# Fitting a helical minibinder to a DUF4345 protein

How can a binder cover a greasy helical surface while satisfying the charged and polar groups scattered along it? This site on a DUF4345 domain-containing protein from Actinomycetes poses that problem, mixing valines, alanines and phenylalanines with arginines and a loop aspartate.

Target sequence: MAESDSSRRGLQRTLAMLAVIPMASAIGEIVRGPQGVPGGSPDVAPTVDSSLRYANVFKFAVAAAMWPQLGRVEQSPVVTFALSTIFVGGLARLRSWRQRGRPHPITVAAIALETFGVAGLLAWQKSLASSSTPPQT

Starting 79-residue minibinder: SIPQTLILINIAILLQKLKQARDEKKKSGDGKEKKRLQNEIDLIQDIIEDQAAHLLFFGSLAGEGPEAAPIVVPALDQQ

Here is the predicted structure of the unmutated complex.
């Protein structure tokens, strides 16, 4: 009983803190465009600049969507979808690293968080969902 | 859904720009211009990949309504 409540609050706290990272990153890239990307260059086509900023609005929205759901973190499909989206993004960046070489150190940290960290968070969420929905008594 | 359509339009724009940047790189004889274009190609690819992941999120979310009750991939789409 107390162990499950403590674990749920831990997951809630961790997700609330971690959502700040992509939200802040998205704001920075919306405001600064290509220069807001770690190691980025402003020397890109105007359409690419616009598309980058636009994409970051959706990045912000995905991360922010988890916050209203933290009260039911282990049972929320929105949290699951958001974490899965972040994980897929992390795998895509890992593929980019293998093909194009080591990215900026900030991006390296993000890849580790988006892959290993998020996989752990998904497993944590699933474990809580299994524990919090035992057979009805 | 509106978010899915908007994301698809952005991806389509980026794919067109990706093709254009690759074609310009092939035609360029200037090493500095080739490097600039390669950096732009890399950025375009990263944005497309991010948007594809966002498309997954909003697609999953759009399917969450009553007809989407069996849709949660781990539980419902496995049926």
């Amino acid at each position: 009983m107390a162990e499950s409540d403590s674990s749920r609050r831990g997951l809630q706290r961790t997700l609330a803190m971690l959502a700040v990272i992509p939200m802040a990153s998205a704001i920075g890239e919306i405001v600064r465009g290509p220069q807001g990307v770690p190691g980025g260059s402003p020397d890109v086509a105007p359409t690419v600049d616009s598309s980058l900023r636009y994409a970051n609005v959706f990045k912000f929205a995905v991360a922010a969507a988890m916050w209203p759901q933290l009260g039911r973190v282990e049972q929320s499909p929105v949290v699951t979808f958001a974490l899965s989206t972040i994980f897929v993004g992390g795998l895509a960046r890992l593929r980019s690293w293998r093909q194009r070489g080591r990215p900026h150190p900030i991006t390296v940290a993000a890849i580790a968080l988006e892959t290993f960290g998020v996989a752990g968070l998904l497993a944590w969420q699933k474990s809580l969902a299994s524990s919090s929905t035992p057979p009805q008594t | 859904s509106i978010p899915q359509t908007l994301i698809l339009i952005n991806i389509a724009i980026l794919l067109q720009k990706l093709k254009q940047a690759r074609d310009e790189k092939k035609k360029s004889g200037d090493g500095k211009e080739k490097k600039r274009l390669q950096n732009e190609i890399d950025l375009i690819q990263d944005i497309i990949e991010d948007q594809a992941a966002h498309l997954l999120f909003f697609g999953s979310l759009a399917g969450e309504g009553p007809e989407a009750a069996p849709i949660v991939v781990p539980a419902l789409d496995q049926q």

Every structure and outcome here is a computed prediction, with no laboratory measurement behind it. Swaps are always in the binder, and each variant is built on and compared with the best design so far.

## Glu40Asp + Leu43Lys

The predicted verdict on this pair is strongly unfavorable. On binder helix 2, Glu40 hydrogen-bonds to the backbone of target Ala45 and joins Leu43 against target Val48. The variant has no reliable pose, but aspartate may fall short of that backbone, while lysine brings charge to a nonpolar patch.

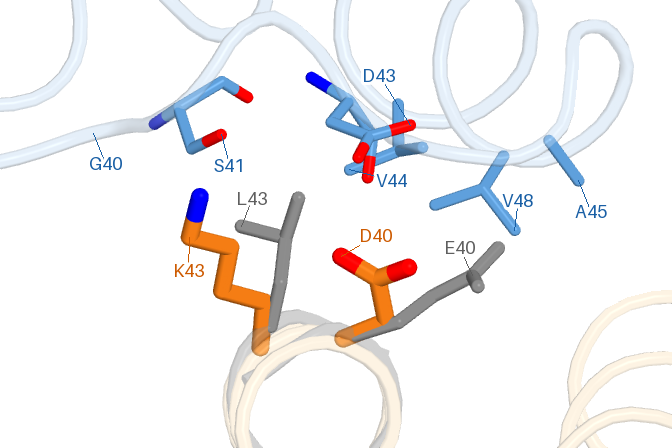
Glu40Asp + Leu43Lys overlaid on the earlier pose near target Ala45 and Val48, with old side chains gray, new ones orange and target residues blue. Only one of the repeated predictions is pictured each time, with dashes for its possible hydrogen bonds; some don't hold up in repeat predictions, and the text doesn't count them.

## Glu40Phe + His54Val

This variant is predicted to fall far behind the starting design. Phenylalanine cannot make Glu40's side-chain hydrogen bond, and valine may not reach target Phe58 and Lys59 as binder His54 does. With the pose uncertain, either could be responsible.

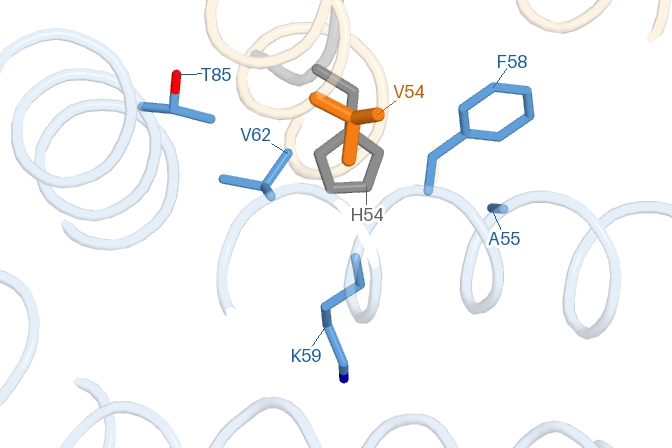
His54Val overlaid on the earlier pose near target Phe58 and Lys59.

## Gln51Arg + Phe58Gln

Predicted binding drops sharply. Binder Gln51 rests on target Ala55, and binder Phe58 meets the target's own Phe58. No dependable pose emerges; arginine may crowd the first contact, while glutamine gives up the aromatic pairing.

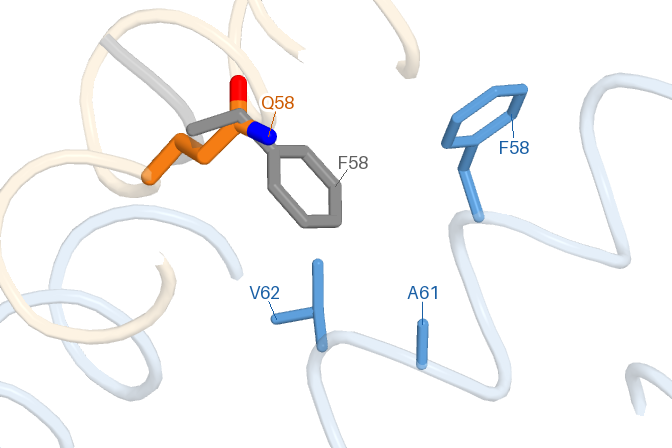
Phe58Gln overlaid on the earlier pose near target Phe58 and Val62.

## Gln20Lys + Arg36Lys

The computed verdict is heavily against these swaps. Position 20 makes no lasting target contact either way. Lys36 keeps arginine's salt bridge to target Asp43 but loses the hydrogen bond to its backbone, suggesting that charge alone cannot replace arginine's branched donor group. The bridge from binder Asp50 to target Arg93 also disappears.

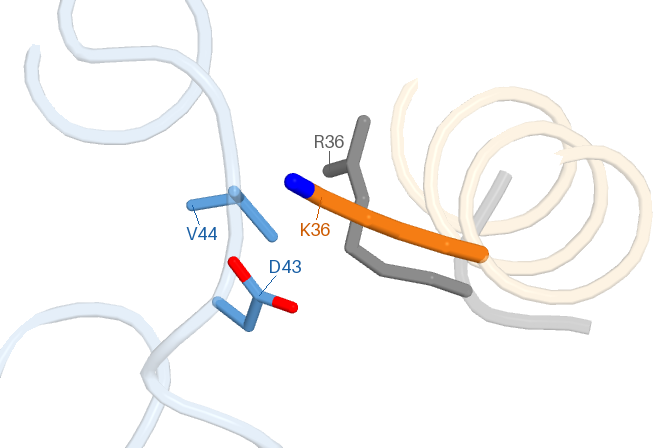
Arg36Lys beside target Asp43 and Val44.

## Arg36Glu + Gln51Ile

In the model, this pair greatly underperforms the starting design. Its placement is unresolved, but glutamate would likely repel target Asp43, which Arg36 attracts. Isoleucine also removes a polar group beside target Ala55.

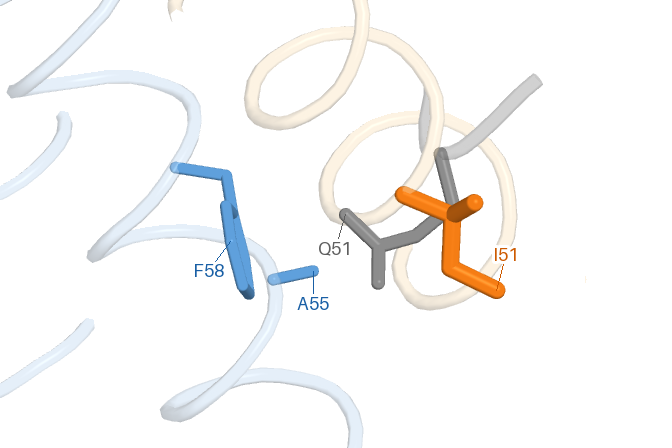
Gln51Ile overlaid on the earlier pose near target Ala55 and Phe58.

## Glu40Lys + Ile44Gly + Phe57His

Expected binding falls steeply, leaving no trustworthy pose. Binder Phe57 nestles among target Val62, Val78, Phe81, Ala82 and Thr85, a mostly nonpolar pocket that probably suits histidine less. Near target Val48, lysine reverses a charge and glycine may loosen helix 2.

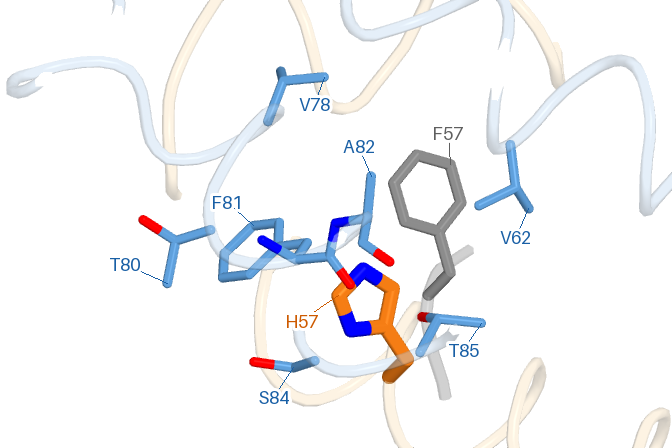
Phe57His overlaid on the earlier pose among target Val62, Phe81 and Thr85.

## Glu40Leu + Asp42Gly

The prediction is very unfavorable. These swaps remove the carboxylates that engage the target's Ala45 backbone and Arg100, respectively. Losing both anchors is a plausible cause, though the variant cannot be placed reliably.

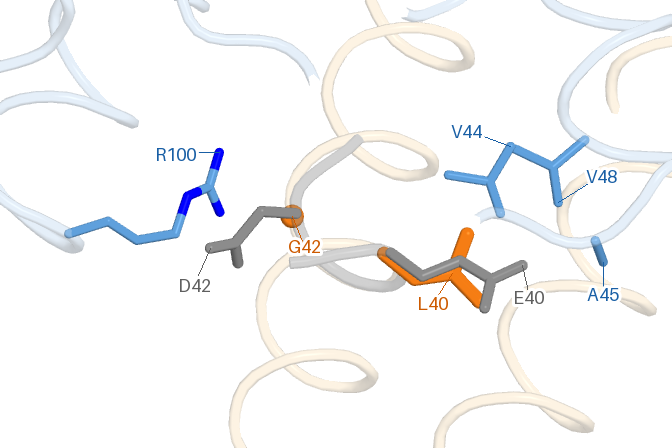
Glu40Leu + Asp42Gly overlaid on the earlier pose near target Ala45 and Arg100.

## Asn10Ile + Ile47Ser

This variant trails the starting design by a wide computed margin. Asn10, on binder helix 1, hydrogen-bonds to target Ser51, while binder Ile47 leans on target Leu52. The new pose is uncertain, but each swap plausibly offers its partner the opposite of the polarity it suits.

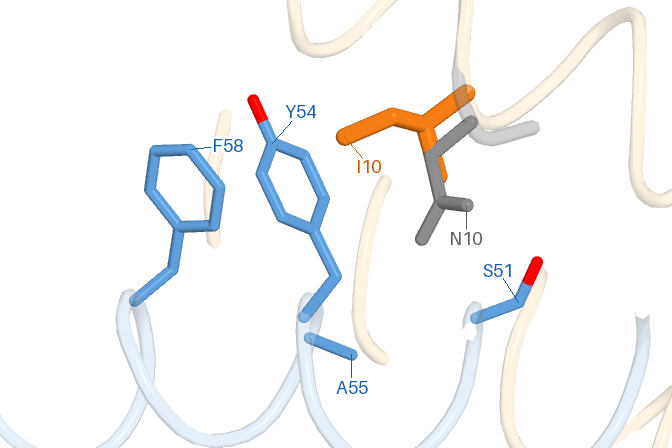
Asn10Ile overlaid on the earlier pose near target Ser51 and Tyr54.

## Gln51Ile + Phe58Tyr

Modelled binding goes down sharply. Ile51 still touches target Ala55, and Tyr58 adds a hydrogen bond to the backbone of target Phe58 and contact with Val62. However, binder Asn10 loses its bond to the target Ser51 backbone, and binder Asp42 its salt bridge to target Arg100. Distant losses may outweigh local gains.

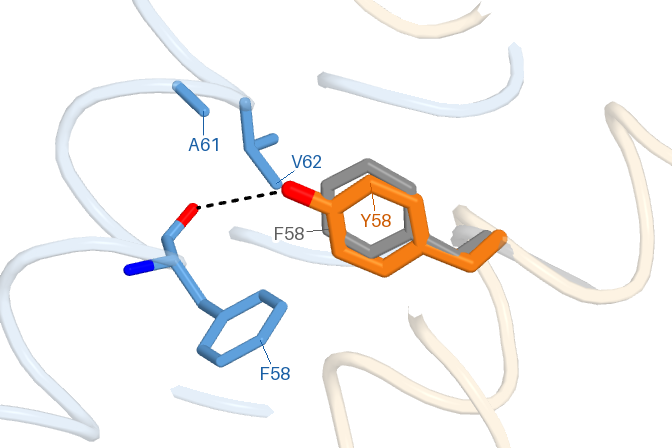
Phe58Tyr beside target Phe58, Ala61 and Val62.

## Gln20Ile + Ser60Asn

The predicted verdict is favorable, and both swaps carry forward. Asn60 lies against target Phe81 as serine did, and position 20 still has no stable target contact. Binder Phe57 gains contact with target Ala65, but the contacts do not clearly explain the improvement.

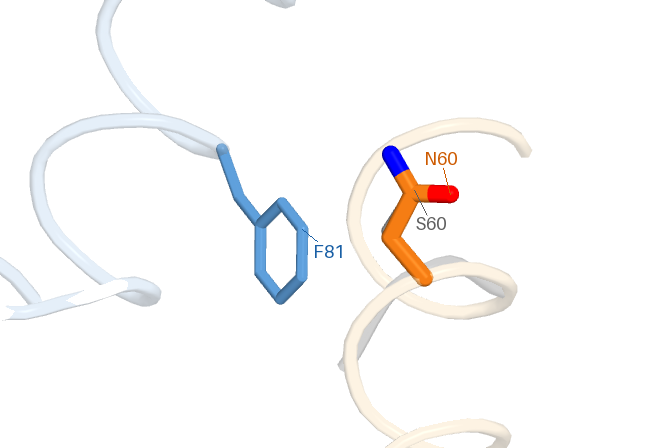
Ser60Asn beside target Phe81.

## Ile44Ala + Glu49Ile + Ala53Pro

This trio is predicted to outperform the best design so far and is kept. Ala44 largely withdraws from target Val48, while binder Leu43 gains target Pro34 and Val44. Ile49 retains glutamate's contact with target Ala92 and adds Arg93. Pro53 settles onto target Val88 and Gly89, which alanine only grazed. Proline often strains helices, but its ring may fill the space beside glycine. No single swap can take the credit.

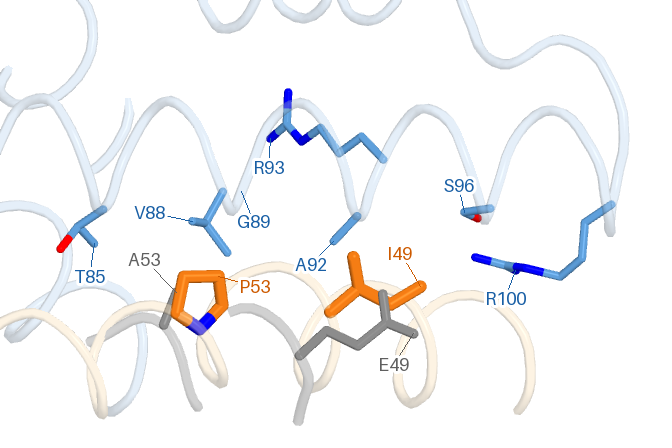
Glu49Ile + Ala53Pro beside target Val88, Gly89, Ala92 and Arg93.

## Asp46Ile + Ile47Ala + Gln51Asn

Computed binding plunges. The swaps remove the charge paired with target Arg100 and shorten the side chains meeting target Leu52 and Ala55. Helix 2 may lose its grip, although no credible pose is available to check.

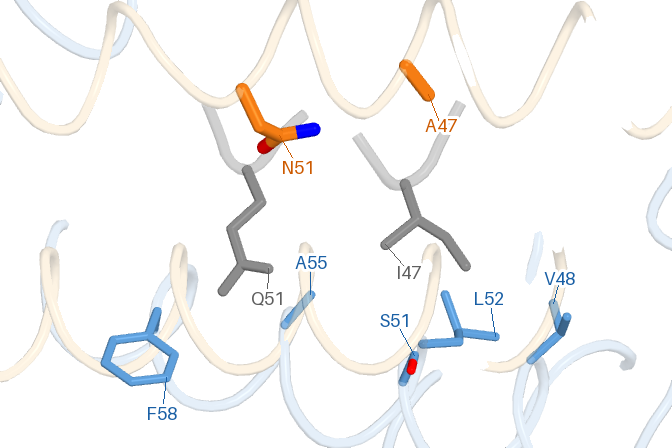
Ile47Ala + Gln51Asn overlaid on the earlier pose near target Leu52 and Ala55.

## Lys17Gln + Pro53Ala + His54Asn

The modelled verdict is strongly unfavorable. Gln17 keeps target Thr47 but loses Val48, and Ala53 surrenders proline's packing. Asn54 hydrogen-bonds to the target Ala55 backbone and still touches target Phe58, yet loses Lys59 and Val62. Binder Leu6 and Asn10 also shed contacts, suggesting a looser fit across helices 1 and 2.

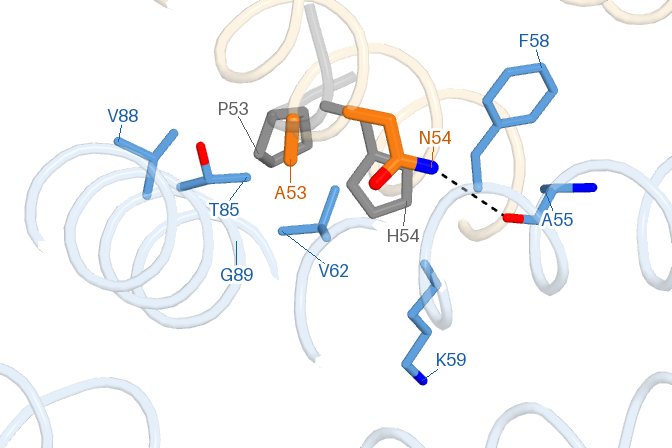
Pro53Ala + His54Asn near target Ala55, Phe58, Val88 and Gly89.

## Lys17Gln + Pro74Ala

This pair far outperforms the best design so far in the prediction, and both swaps stay. Gln17 touches target Thr47 and Val48 as lysine did, while position 74, in helix 3, has no persistent target contact before or after.

Elsewhere, binder Arg36 and Asp42 gain hydrogen bonds with target Asp43 and Arg100, respectively, and binder Leu43 reaches target Val37, though binder Glu64 loses contacts. The binder may sit slightly differently. Gln17 is evidently tolerated, which points to the swaps at 53 and 54 for the previous variant's decline.

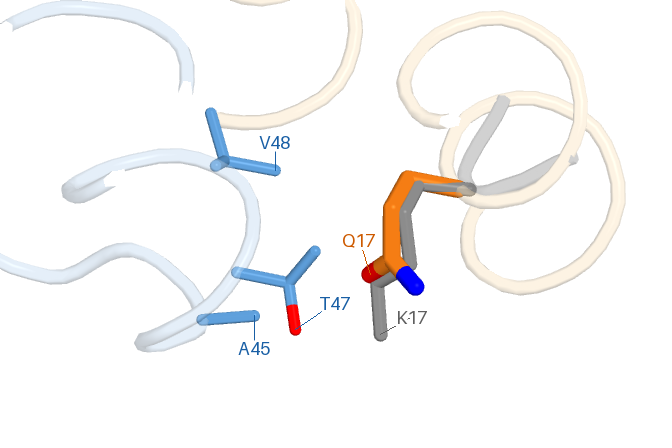
Lys17Gln beside target Thr47 and Val48.

## Asn39Arg + Pro53Asn

Predicted binding weakens greatly. Arg39 only brushes target Ser41, where asparagine sat snugly, and Asn53 merely skims the patch that proline covered. Binder Leu43 also loses target Pro34, Val37 and Val44. This again suggests that proline fits well, though either swap could be responsible.

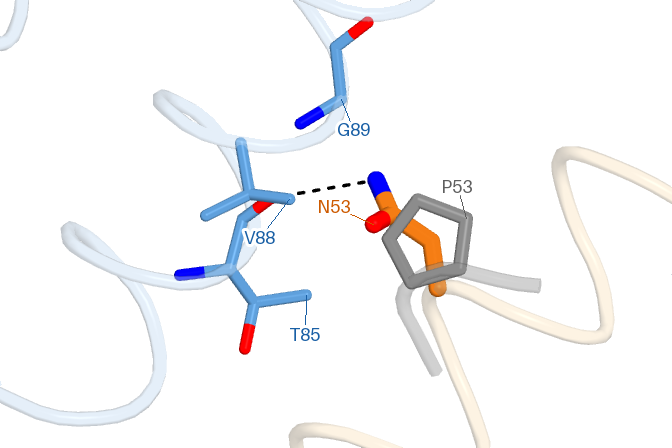
Pro53Asn beside target Thr85, Val88 and Gly89.

## Ile49Leu + Asp77Asn

The computed verdict is unfavorable. Leu49 keeps target Ala92 and Arg93 and adds Ser96. On helix 3, Asn77 replaces a salt bridge to target Arg95 with a hydrogen bond, while binder Asp42 loses its backbone bond to target Arg100. Weaker polar pairing may outweigh the extra packing.

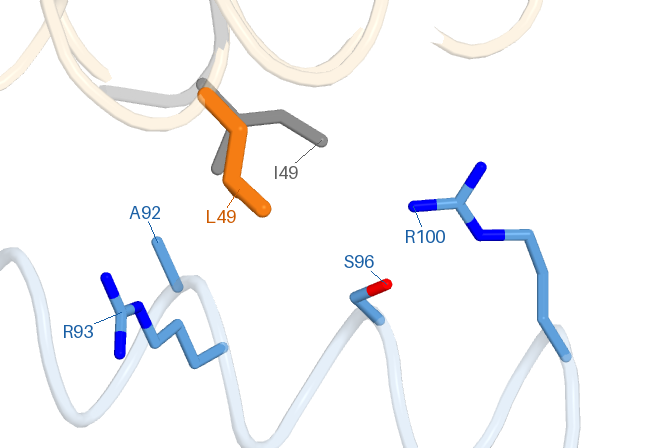
Ile49Leu beside target Ala92, Arg93 and Ser96.

## Lys17Gln + Gln20Ile + Ile44Ala + Glu49Ile + Ala53Pro + Ser60Asn + Pro74Ala

The best design overall carries these swaps. It is predicted to bind far better than the start, with a confidently modelled interface.

Final sequence: SIPQTLILINIAILLQQLKIARDEKKKSGDGKEKKRLQNEIDLAQDIIIDQAPHLLFFGNLAGEGPEAAPIVVAALDQQ

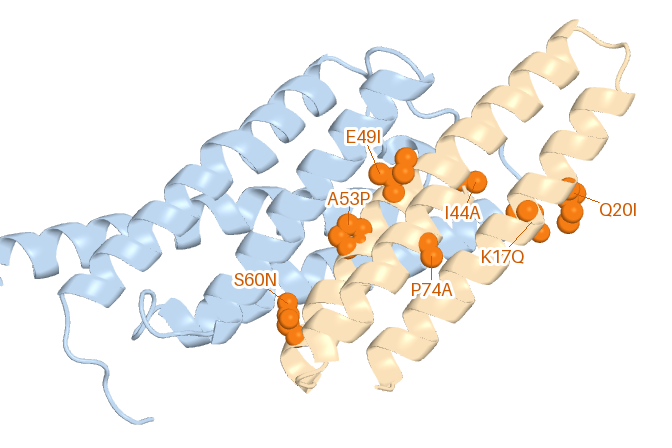
The final complex, with the target pale blue, the binder pale orange and side chains that differ from the start as orange spheres.

## What this target wants

The predictions favor a nonpolar stripe along binder helix 2: Leu43 and Ile47 against target Val48 and Leu52, Ile49 against target Ala92, compact Pro53 over target Val88 and Gly89, and phenylalanines at 57 and 58.

Around that stripe, they favor matched polar partners. Binder Asn10 bonds to target Ser51, and binder Arg36 and Glu40 hold the backbone of the target loop. Binder aspartates 42 and 46 pair with target Arg100, 50 with Arg93, and 77 with Arg95.

They disfavor removing those charges, making the stripe more polar, or replacing binder Glu40, Gln51 or His54. Because every variant combines swaps, these preferences for individual positions remain inferences.